User: What is the starting design, and how does it sit on its target?

Advisor: It is a nanobody, and the predictions find no convincing placement for it on the target, a putative pre-16S rRNA nuclease from a Marinimicrobia bacterium. All structures and binding outcomes here are computed, not measured.

User: Here are the sequences, with residues numbered straight along each chain rather than by an antibody scheme.

Target: MGRLLGIDYGEKRVGVAISDPTGTIASALDTILFKSKEDLFQQLKKRIALEDIAGVVVGMPFGMKGQVTAQTETVQKFISELRSQLSVSVNSADERLSSVEAGRVLREQGHQPSRNKAMVDSTAAAIILQSYLDGKKL

Starting binder: QVQLVESGGGLVQPGGSLRLSCAASGFTFSRFDMNWYRQVPGQGLEWVTSILVSGLIFYADSVKGRFTVSRDNPKSTVSLQMNSLKPEDTGVYYCMALRISPGLVLHWGQGTQVTVSS

Predicted structure:
């Protein structure tokens, strides 16, 4: 399986995670700030080439009952556009509780999630990616 | 009990160097990705660098070429060599241990102050 990149897509920021080369363990990295989708695609292409990424996993923000929301549609459109831009696979994974879980862990450590937005975003991306990797092992 | 203890902070002049160390205990250090974050006055927490279980290393653009992270799994330590320091590097530096699986585990240190000032 090659190295995968995990993405928690947002309006102005993307949380980023990366897997090991065997596609087993996800690690949180950083947050990409961007001014436009074109800027984001350029930054992602650069990251993919630099780290020899074999595929991308994007978190899908379904509603709490699994329903499609406006945010879900926004991310579906983003994934479609990303597939047209990249030569590597683009898959999705359910992200309903990933940001909540990251925020909960940070609050338990005494840190405020609003002060740690970059950390929350990258940790959420790692949770998303790890969930995808664990599902592929089954 | 889990502990992460940072040391090596202090006051340094612009252009100077400091070496931070983070000593870990109470968990299996070699299974955790290790990270450095900094709290800059008046700003949020900023990611500085990560050194993964695999040995893969990443840096924030603002510190590339000036900072070098390393880890010593037998000694359960992670270090941050900071060269060519700038006033903008002033802040409280935290080490953080992260294991996403099995089960999400995240540990923070208490922080060490770095002040870059003439």
């Amino acid at each position: 399986m090659g190295r995968l990149l995990g993405i928690d897509y947002g309006e102005k920021r993307v949380g980023v995670a990366i897997s090991d080369p065997t596609g087993t363990i996800a690690s949180a990295l950083d947050t990409i700030l961007f001014k436009s989708k074109e800027d984001l695609f350029q930054q992602l292409k650069k990251r993919i080439a630099l780290e020899d990424i074999a595929g991308v996993v994007v978190g899908m923000p379904f509603g709490m009952k699994g329903q499609v929301t406006a945010q879900t549609e926004t991310v579906q459109k983003f994934i479609s556009e990303l597939r047209s831009q990249l030569s590597v696979s683009v898959n999705s994974a359910d992200e309903r509780l990933s940001s909540v879980e990251a925020g909960r862990v940070l609050r338990e450590q005494g840190h405020q999630p609003s002060r740690n937005k970059a950390m929350v975003d990258s940790t959420a991306a790692a949770i998303i990616l790890q969930s995808y990797l664990d599902g592929k092992k089954l | 009990q889990v502990q992460l203890v940072e040391s090596g902070g202090g006051l340094v002049q612009p252009g100077g160097s400091l070496r931070l160390s983070c000593a870990a205990s109470g968990f299996t250090f070699s299974r955790f990705d290790m990270n450095w974050y900094r709290q800059v006055p008046g700003q949020g927490l900023e990611w500085v660098t990560s050194i993964l279980v695999s040995g893969l290393i990443f840096y924030a653009d603002s510190v590339k070429g000036r900072f070098t992270v390393s880890r010593d799994n037998p000694k359960s330590t992670v270090s941050l060599q900071m060269n060519s320091l700038k006033p903008e590097d002033t802040g409280v530096y935290y080490c953080m241990a992260l294991r996403i699986s099995p089960g999400l585990v995240l540990h923070w240190g208490q922080g060490t102050q770095v002040t870059v000032s003439s």

The first variant makes two binder edits, Ser54→Glu in CDR2 and Leu98→Phe in CDR3, where there are no reliable contacts yet. Do they do anything to binding at all?

Advisor: Yes, they greatly strengthen predicted binding, and both carry forward into the best design so far. Glu54 forms a salt bridge with target Arg3, while Phe98 packs against target Ala28 and Ala126. A charge pair and a broad ring over small side chains could both anchor the binder, though this variant cannot separate their effects.

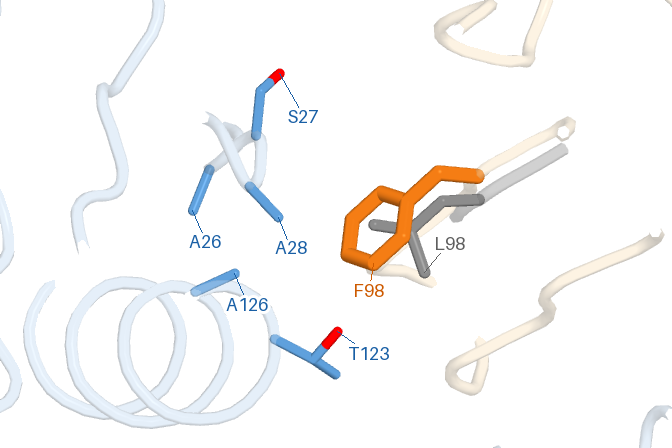
Leu98→Phe near target Ala28 and Ala126, with the old side chain gray, the new one orange and target residues blue. Only one of the repeated predictions is pictured each time, with dashes for its possible hydrogen bonds; the description keeps to bonds found in a majority of the models.

User: Binder His107 in CDR3 makes no lasting contact with the target. Does binding get worse or better with His107→Ser?

Advisor: Worse, going by the prediction, so His107 stays. Ser107 only grazes target Gln109, and the contacts don't explain the decline.

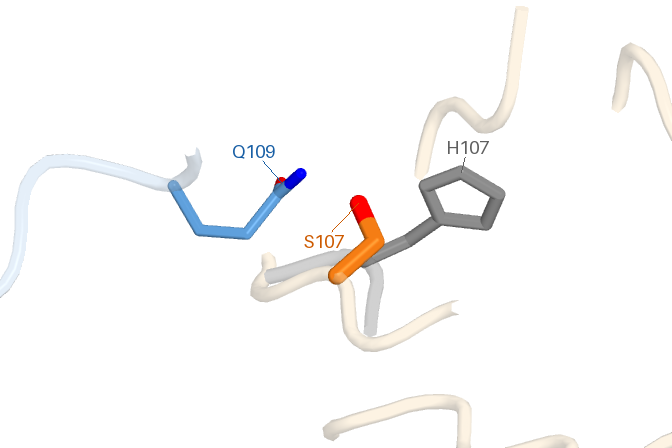
His107→Ser beside target Gln109.

User: In CDR1, binder Asp33 hydrogen-bonds to target Ser27, and in CDR3, Leu104 rests against target Val105 and Ile127. How do Asp33→His and Leu104→Glu together alter recognition?

Advisor: Predicted recognition worsens sharply, and neither edit is kept. The binder no longer has a dependable placement. Glutamate would bring a charge to a hydrophobic patch, and histidine may not reproduce aspartate's hydrogen bond; either could be responsible.

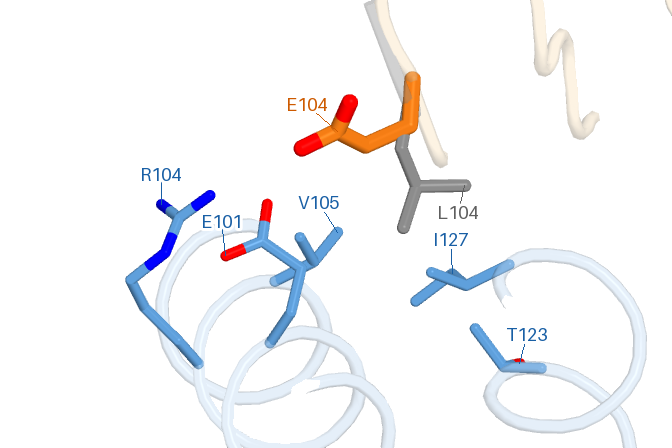
Leu104→Glu laid onto the earlier pose, near target Glu101, Val105 and Ile127.

User: Binder Leu52 in CDR2 lies against Ser27, on a target strand. Could Leu52→Ile cost the binder some grip?

Advisor: Yes, the modelled grip loosens, so Leu52 remains. Ile52 still meets Ser27, and binder Ile100 even gains contact with target Ile25, so no lost contact accounts for it. Isoleucine branches closer to the backbone, which may fit less comfortably here.

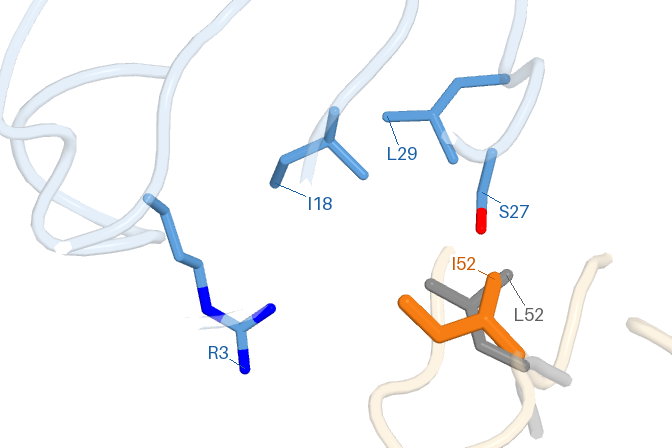
Leu52→Ile with target Ile18, Ser27 and Leu29.

User: Next come Asp33→Leu, at the binder's hydrogen bond to target Ser27, and Phe58→Ile, where a CDR2 ring packs against target Ile18, Leu29 and Glu51. Would this variant be preferred over the best design so far?

Advisor: No, the existing design is predicted to bind far better and is retained. The variant finds no reliable pose. Leucine's side chain cannot hydrogen-bond, and isoleucine covers less surface than the ring, but the blame can't be divided between them.

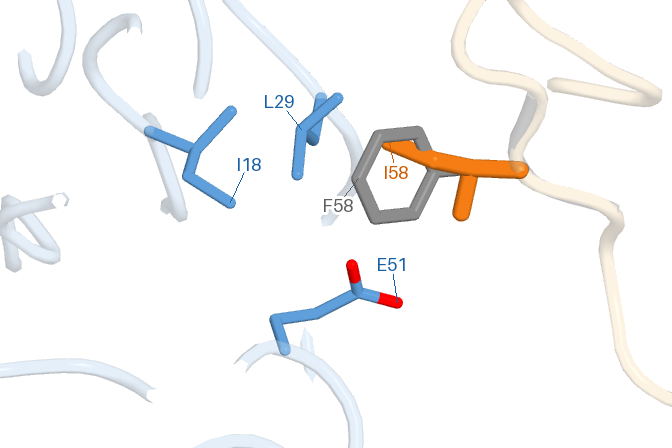
Phe58→Ile laid onto the earlier pose, near target Ile18, Leu29 and Glu51.

User: Binder Ile100 in CDR3 nestles among target Ala26, Ala126, Ile127 and Gln130. Would ordering Ile100→Val, with Leu52→Ile again beside target Ser27, give me a better binder?

Advisor: No, a much worse one is expected, so both are set aside. Each new residue keeps its predecessor's partners, while binder Glu54 adds contact with target Asp20, and Phe98 with target Thr123. Since Leu52→Ile alone does less harm, valine probably adds to the loss, perhaps by filling its site less fully.

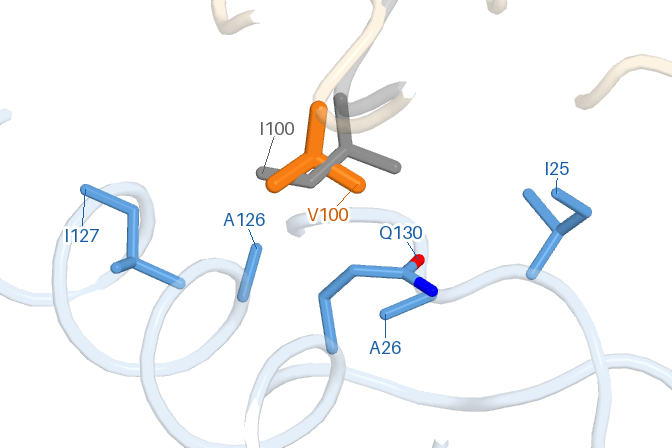
Ile100→Val among target Ala26, Ala126, Ile127 and Gln130.

User: Binder Glu54 makes the salt bridge to target Arg3. Does Glu54→Leu do anything to binding?

Advisor: Yes, it severely weakens predicted binding, and Glu54 stays. With leucine, the complex has no trustworthy arrangement. This lone edit suggests that the negative charge facing Arg3 is an anchor that a hydrophobic side chain cannot replace.

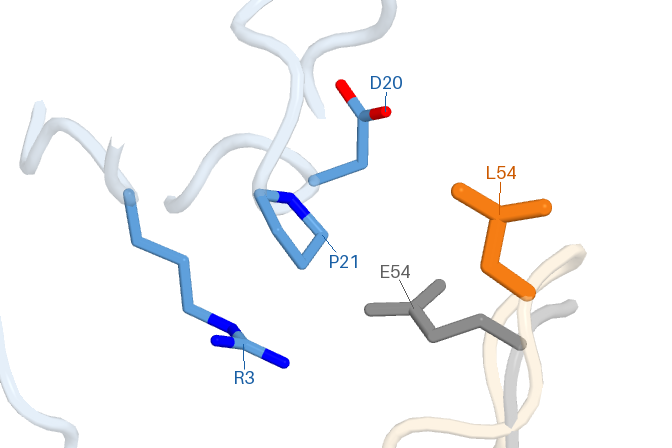
Glu54→Leu near target Arg3, Asp20 and Pro21.

User: Take Asp33→Phe, at the hydrogen bond to target Ser27, with His107→Leu, where the binder has no steady partner. Is binding worse or better?

Advisor: Much worse, most likely, and neither is adopted. No clear pose emerges. Every replacement of Asp33 has now failed, which fits a need for a small hydrogen-bond acceptor, but each comes with a second edit that could be at fault.

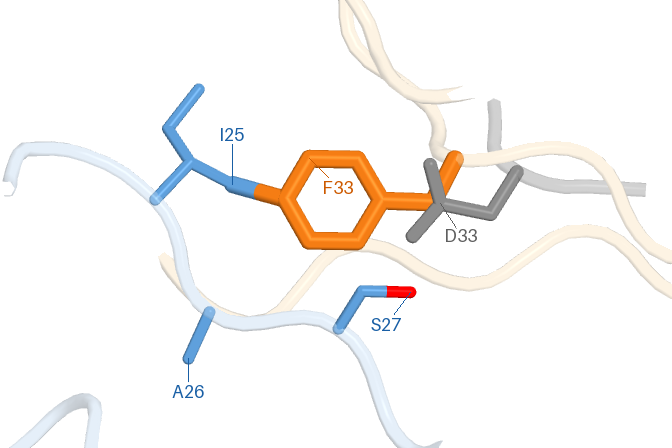
Asp33→Phe beside target Ile25, Ala26 and Ser27.

User: The ring of binder Phe98 covers target Ala28 and Ala126. How does Phe98→Val alter recognition?

Advisor: Recognition worsens in the prediction, so the ring stays. Val98 makes no persistent contact, and binder Ile100 loses its packing against target Ala26. Valine seems too short to reach the alanines, and the ring may also help position the rest of the loop.

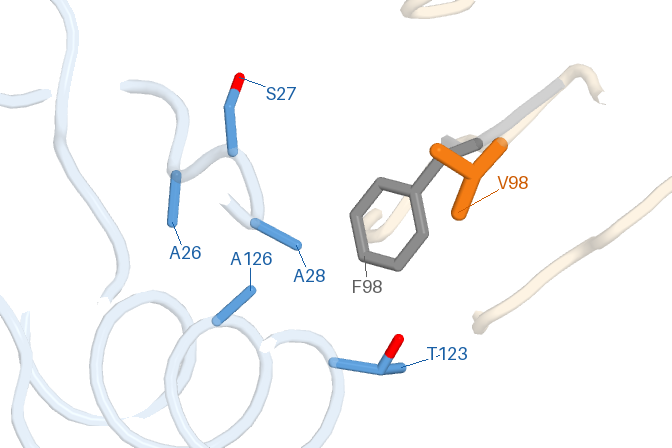
Phe98→Val near target Ala26, Ala28 and Ala126.

User: Binder Ser50 in CDR2 just brushes target Ala28. Could Ser50→Asp cost any grip?

Advisor: Yes, the computed grip loosens a great deal, and Ser50 is kept. The variant cannot be placed with confidence. There may be little room here, and a charge shielded from water beside target Ala28 and Leu29 would be costly.

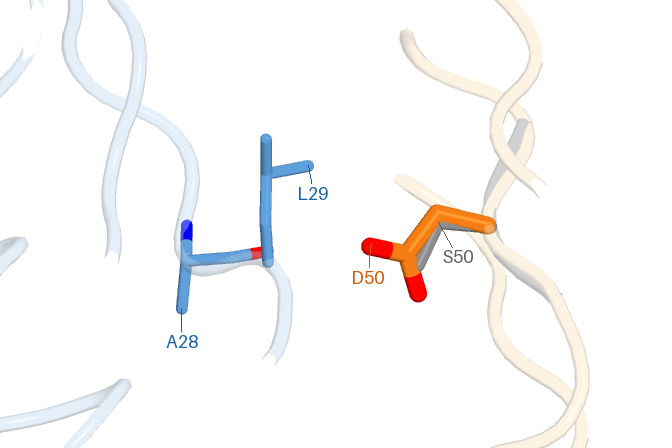
Ser50→Asp laid onto the earlier pose, beside target Ala28 and Leu29.

User: In CDR3, binder Leu104 contacts target Val105 and Ile127, and binder Leu106 contacts target Gln109. Would Leu104→Tyr with Leu106→Asn be preferred for engaging the target?

Advisor: No, the best design so far is predicted to bind much better, so both leucines remain. The variant lacks a settled pose. Tyrosine may crowd the target's helices, and asparagine gives up hydrophobic surface; neither effect is isolated.

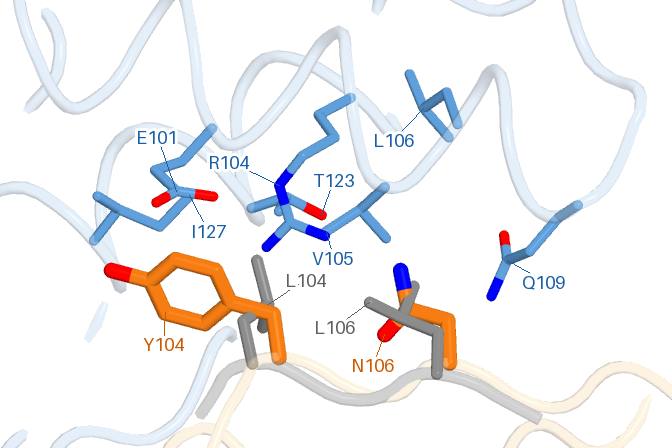
Leu104→Tyr and Leu106→Asn near target Val105, Gln109 and Ile127.

User: Back to binder Ser50 and its light touch on target Ala28. Would ordering Ser50→Trp give me a better binder?

Advisor: No, the predictions point to a far worse one, and serine stays. Again there is no credible placement. With both aspartate and tryptophan failing, the simplest inference is that this spot against the target's strand only has space for something small.

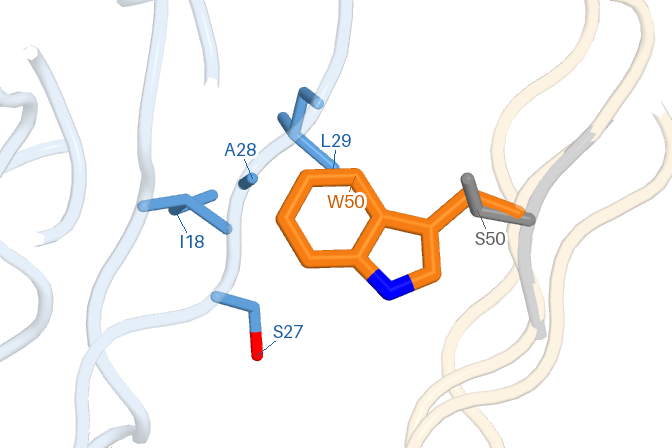
Ser50→Trp laid onto the earlier pose, near target Ile18, Ala28 and Leu29.

User: Binder Ile100 packs against target Ala26, Ala126, Ile127 and Gln130. Does Ile100→Met do anything to binding?

Advisor: Yes, it weakens modelled binding, so Ile100 is retained. Met100 keeps the helix contacts but loses Ala26 on the strand, although binder Leu56 now packs against target Arg3. Isoleucine's size and shape seem to fill the space between strand and helix better than flexible methionine or smaller valine.

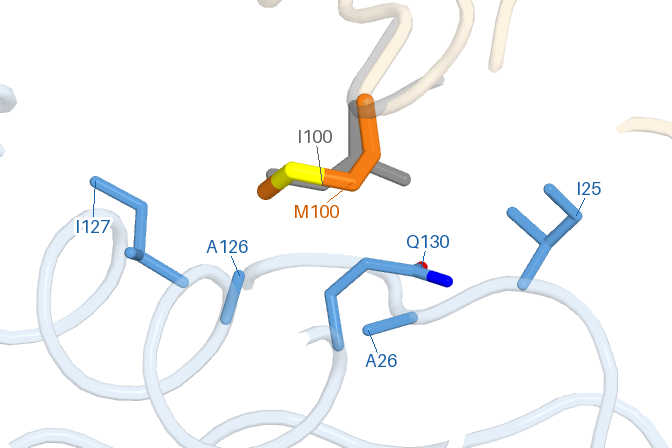
Ile100→Met among target Ala26, Ala126, Ile127 and Gln130.

User: What about Phe98→Ile, at the binder's contact with target Ala28 and Ala126? Worse or better?

Advisor: Far worse, most likely, and Phe98 remains. The binder loses its well-defined pose. Together with valine, this suggests the site wants a broad, flat ring and not just any hydrophobic group. The contacts don't show why isoleucine fares worse than valine.

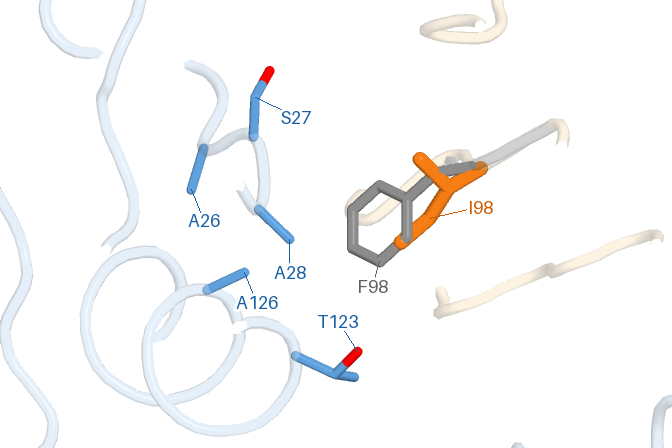
Phe98→Ile laid onto the earlier pose, near target Ala28 and Ala126.

User: How does Leu52→Thr, where the binder leans on target Ser27, alter recognition?

Advisor: Predicted recognition deteriorates badly, so leucine stays. No convincing complex forms. Threonine shares isoleucine's branching near the backbone and is also smaller and more polar, which may explain the greater loss.

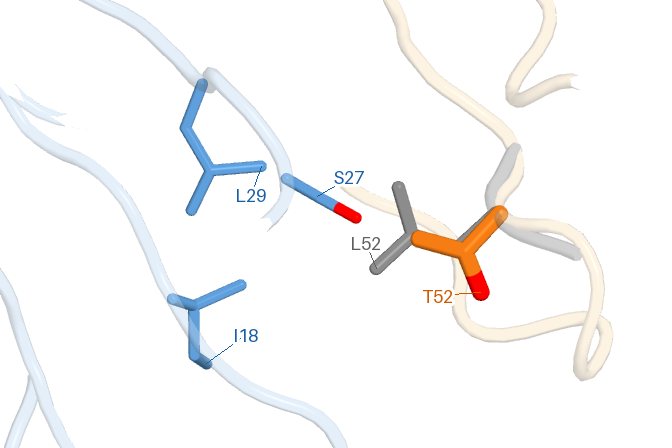
Leu52→Thr laid onto the earlier pose, near target Ile18, Ser27 and Leu29.

User: Binder Phe58 touches target Ile18, Leu29 and Glu51, while His107 has no regular partner. Could Phe58→Met with His107→Asp cost some grip?

Advisor: Yes, the expected grip is much looser, and neither edit carries forward. The binder shifts, and Met58 keeps Leu29 and Glu51 but loses Ile18, while Asp107 still finds no partner. Losing the ring is a plausible cause, but replacing His107 with serine also hurts, so both edits may contribute.

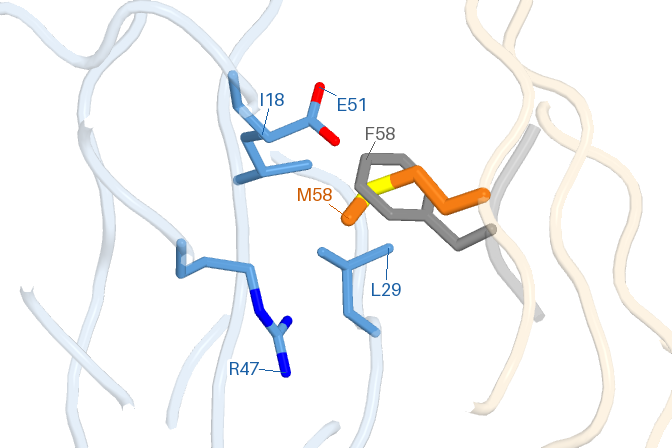
Phe58→Met near target Ile18, Leu29 and Glu51.

User: In CDR2, binder Leu52 packs against target Ser27, and Leu56 skims target Arg3 and Glu51. Would Leu52→Tyr with Leu56→Ile be preferred?

Advisor: No, the best design so far is predicted to bind far better and stands unchanged. The variant's placement is unreliable. Tyrosine may be too bulky at a position that seems particular about shape, though Ile56 could share the blame.

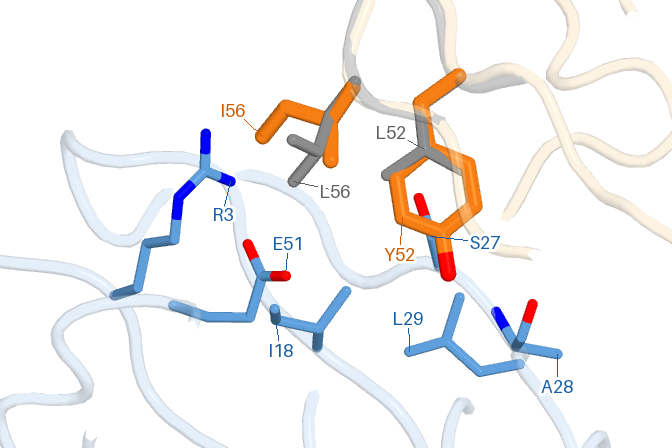
Leu52→Tyr and Leu56→Ile laid onto the earlier pose, near target Arg3, Ser27 and Glu51.

User: Binder Leu56 has only those glancing contacts with target Arg3 and Glu51. Would ordering Leu56→Gly give me a better binder?

Advisor: Yes, a better binder is predicted, and the edit is kept. Gly56 only grazes Arg3, but binder Glu54 now packs against target Asp20 and Pro21, and framework Trp47 against target Leu29. Removing a poorly used side chain and freeing the backbone may let CDR2 settle closer.

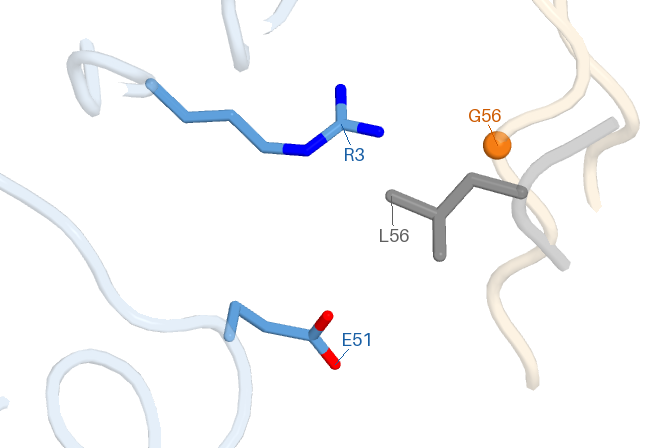
Leu56→Gly near target Arg3 and Glu51.

User: Which design is best overall?

Advisor: The one carrying Ser54→Glu, Leu56→Gly and Leu98→Phe. It has a confidently modelled interface and is predicted to bind far better than the start.

Final binder: QVQLVESGGGLVQPGGSLRLSCAASGFTFSRFDMNWYRQVPGQGLEWVTSILVEGGIFYADSVKGRFTVSRDNPKSTVSLQMNSLKPEDTGVYYCMAFRISPGLVLHWGQGTQVTVSS

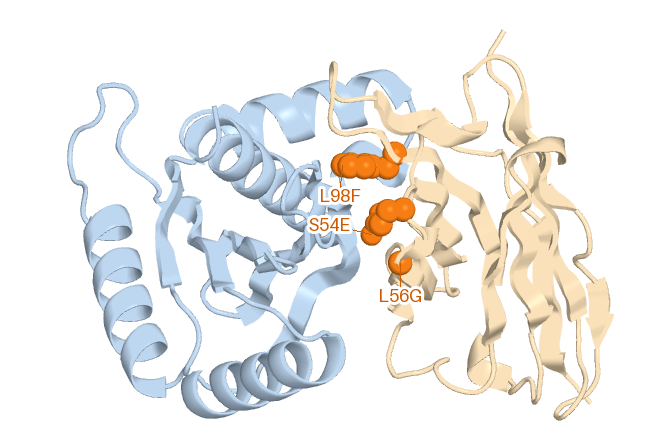
The whole final complex, with the target pale blue, the binder pale orange and the side chains that differ from the start as orange spheres.

User: So what does this target want from a binder?

Advisor: The predictions favor an acidic residue at binder position 54, paired with target Arg3, and hydrophobic shapes fitted to the target's strands and helices. Phe98 covers target Ala28 and Ala126, Ile100 spans from target Ile25 and Ala26 to Ala126, Ile127 and Gln130, and Leu52 rests on target Ser27. They also favor small residues at binder positions 50 and 56, and keeping His107, for reasons unclear.

Other binder residues look worth keeping but are only changed in pairs: Asp33, hydrogen-bonded to target Ser27; Phe58, against target Arg3, Ile18, Leu29 and Glu51; Leu104, against target Val105, Thr123 and Ile127; and Leu106, whose backbone hydrogen-bonds to target Gln109. The unedited Tyr37, Met96 and Trp108 surround target Met119, Trp47 lies on target Leu29 and Asp30, and the Leu45 backbone hydrogen-bonds to target Asn116.

In the binder, the predictions argue against losing the charge at 54 or the ring at 98, adding bulk or charge at 50, and assuming that a similar hydrophobic side chain will do at 52 or 100.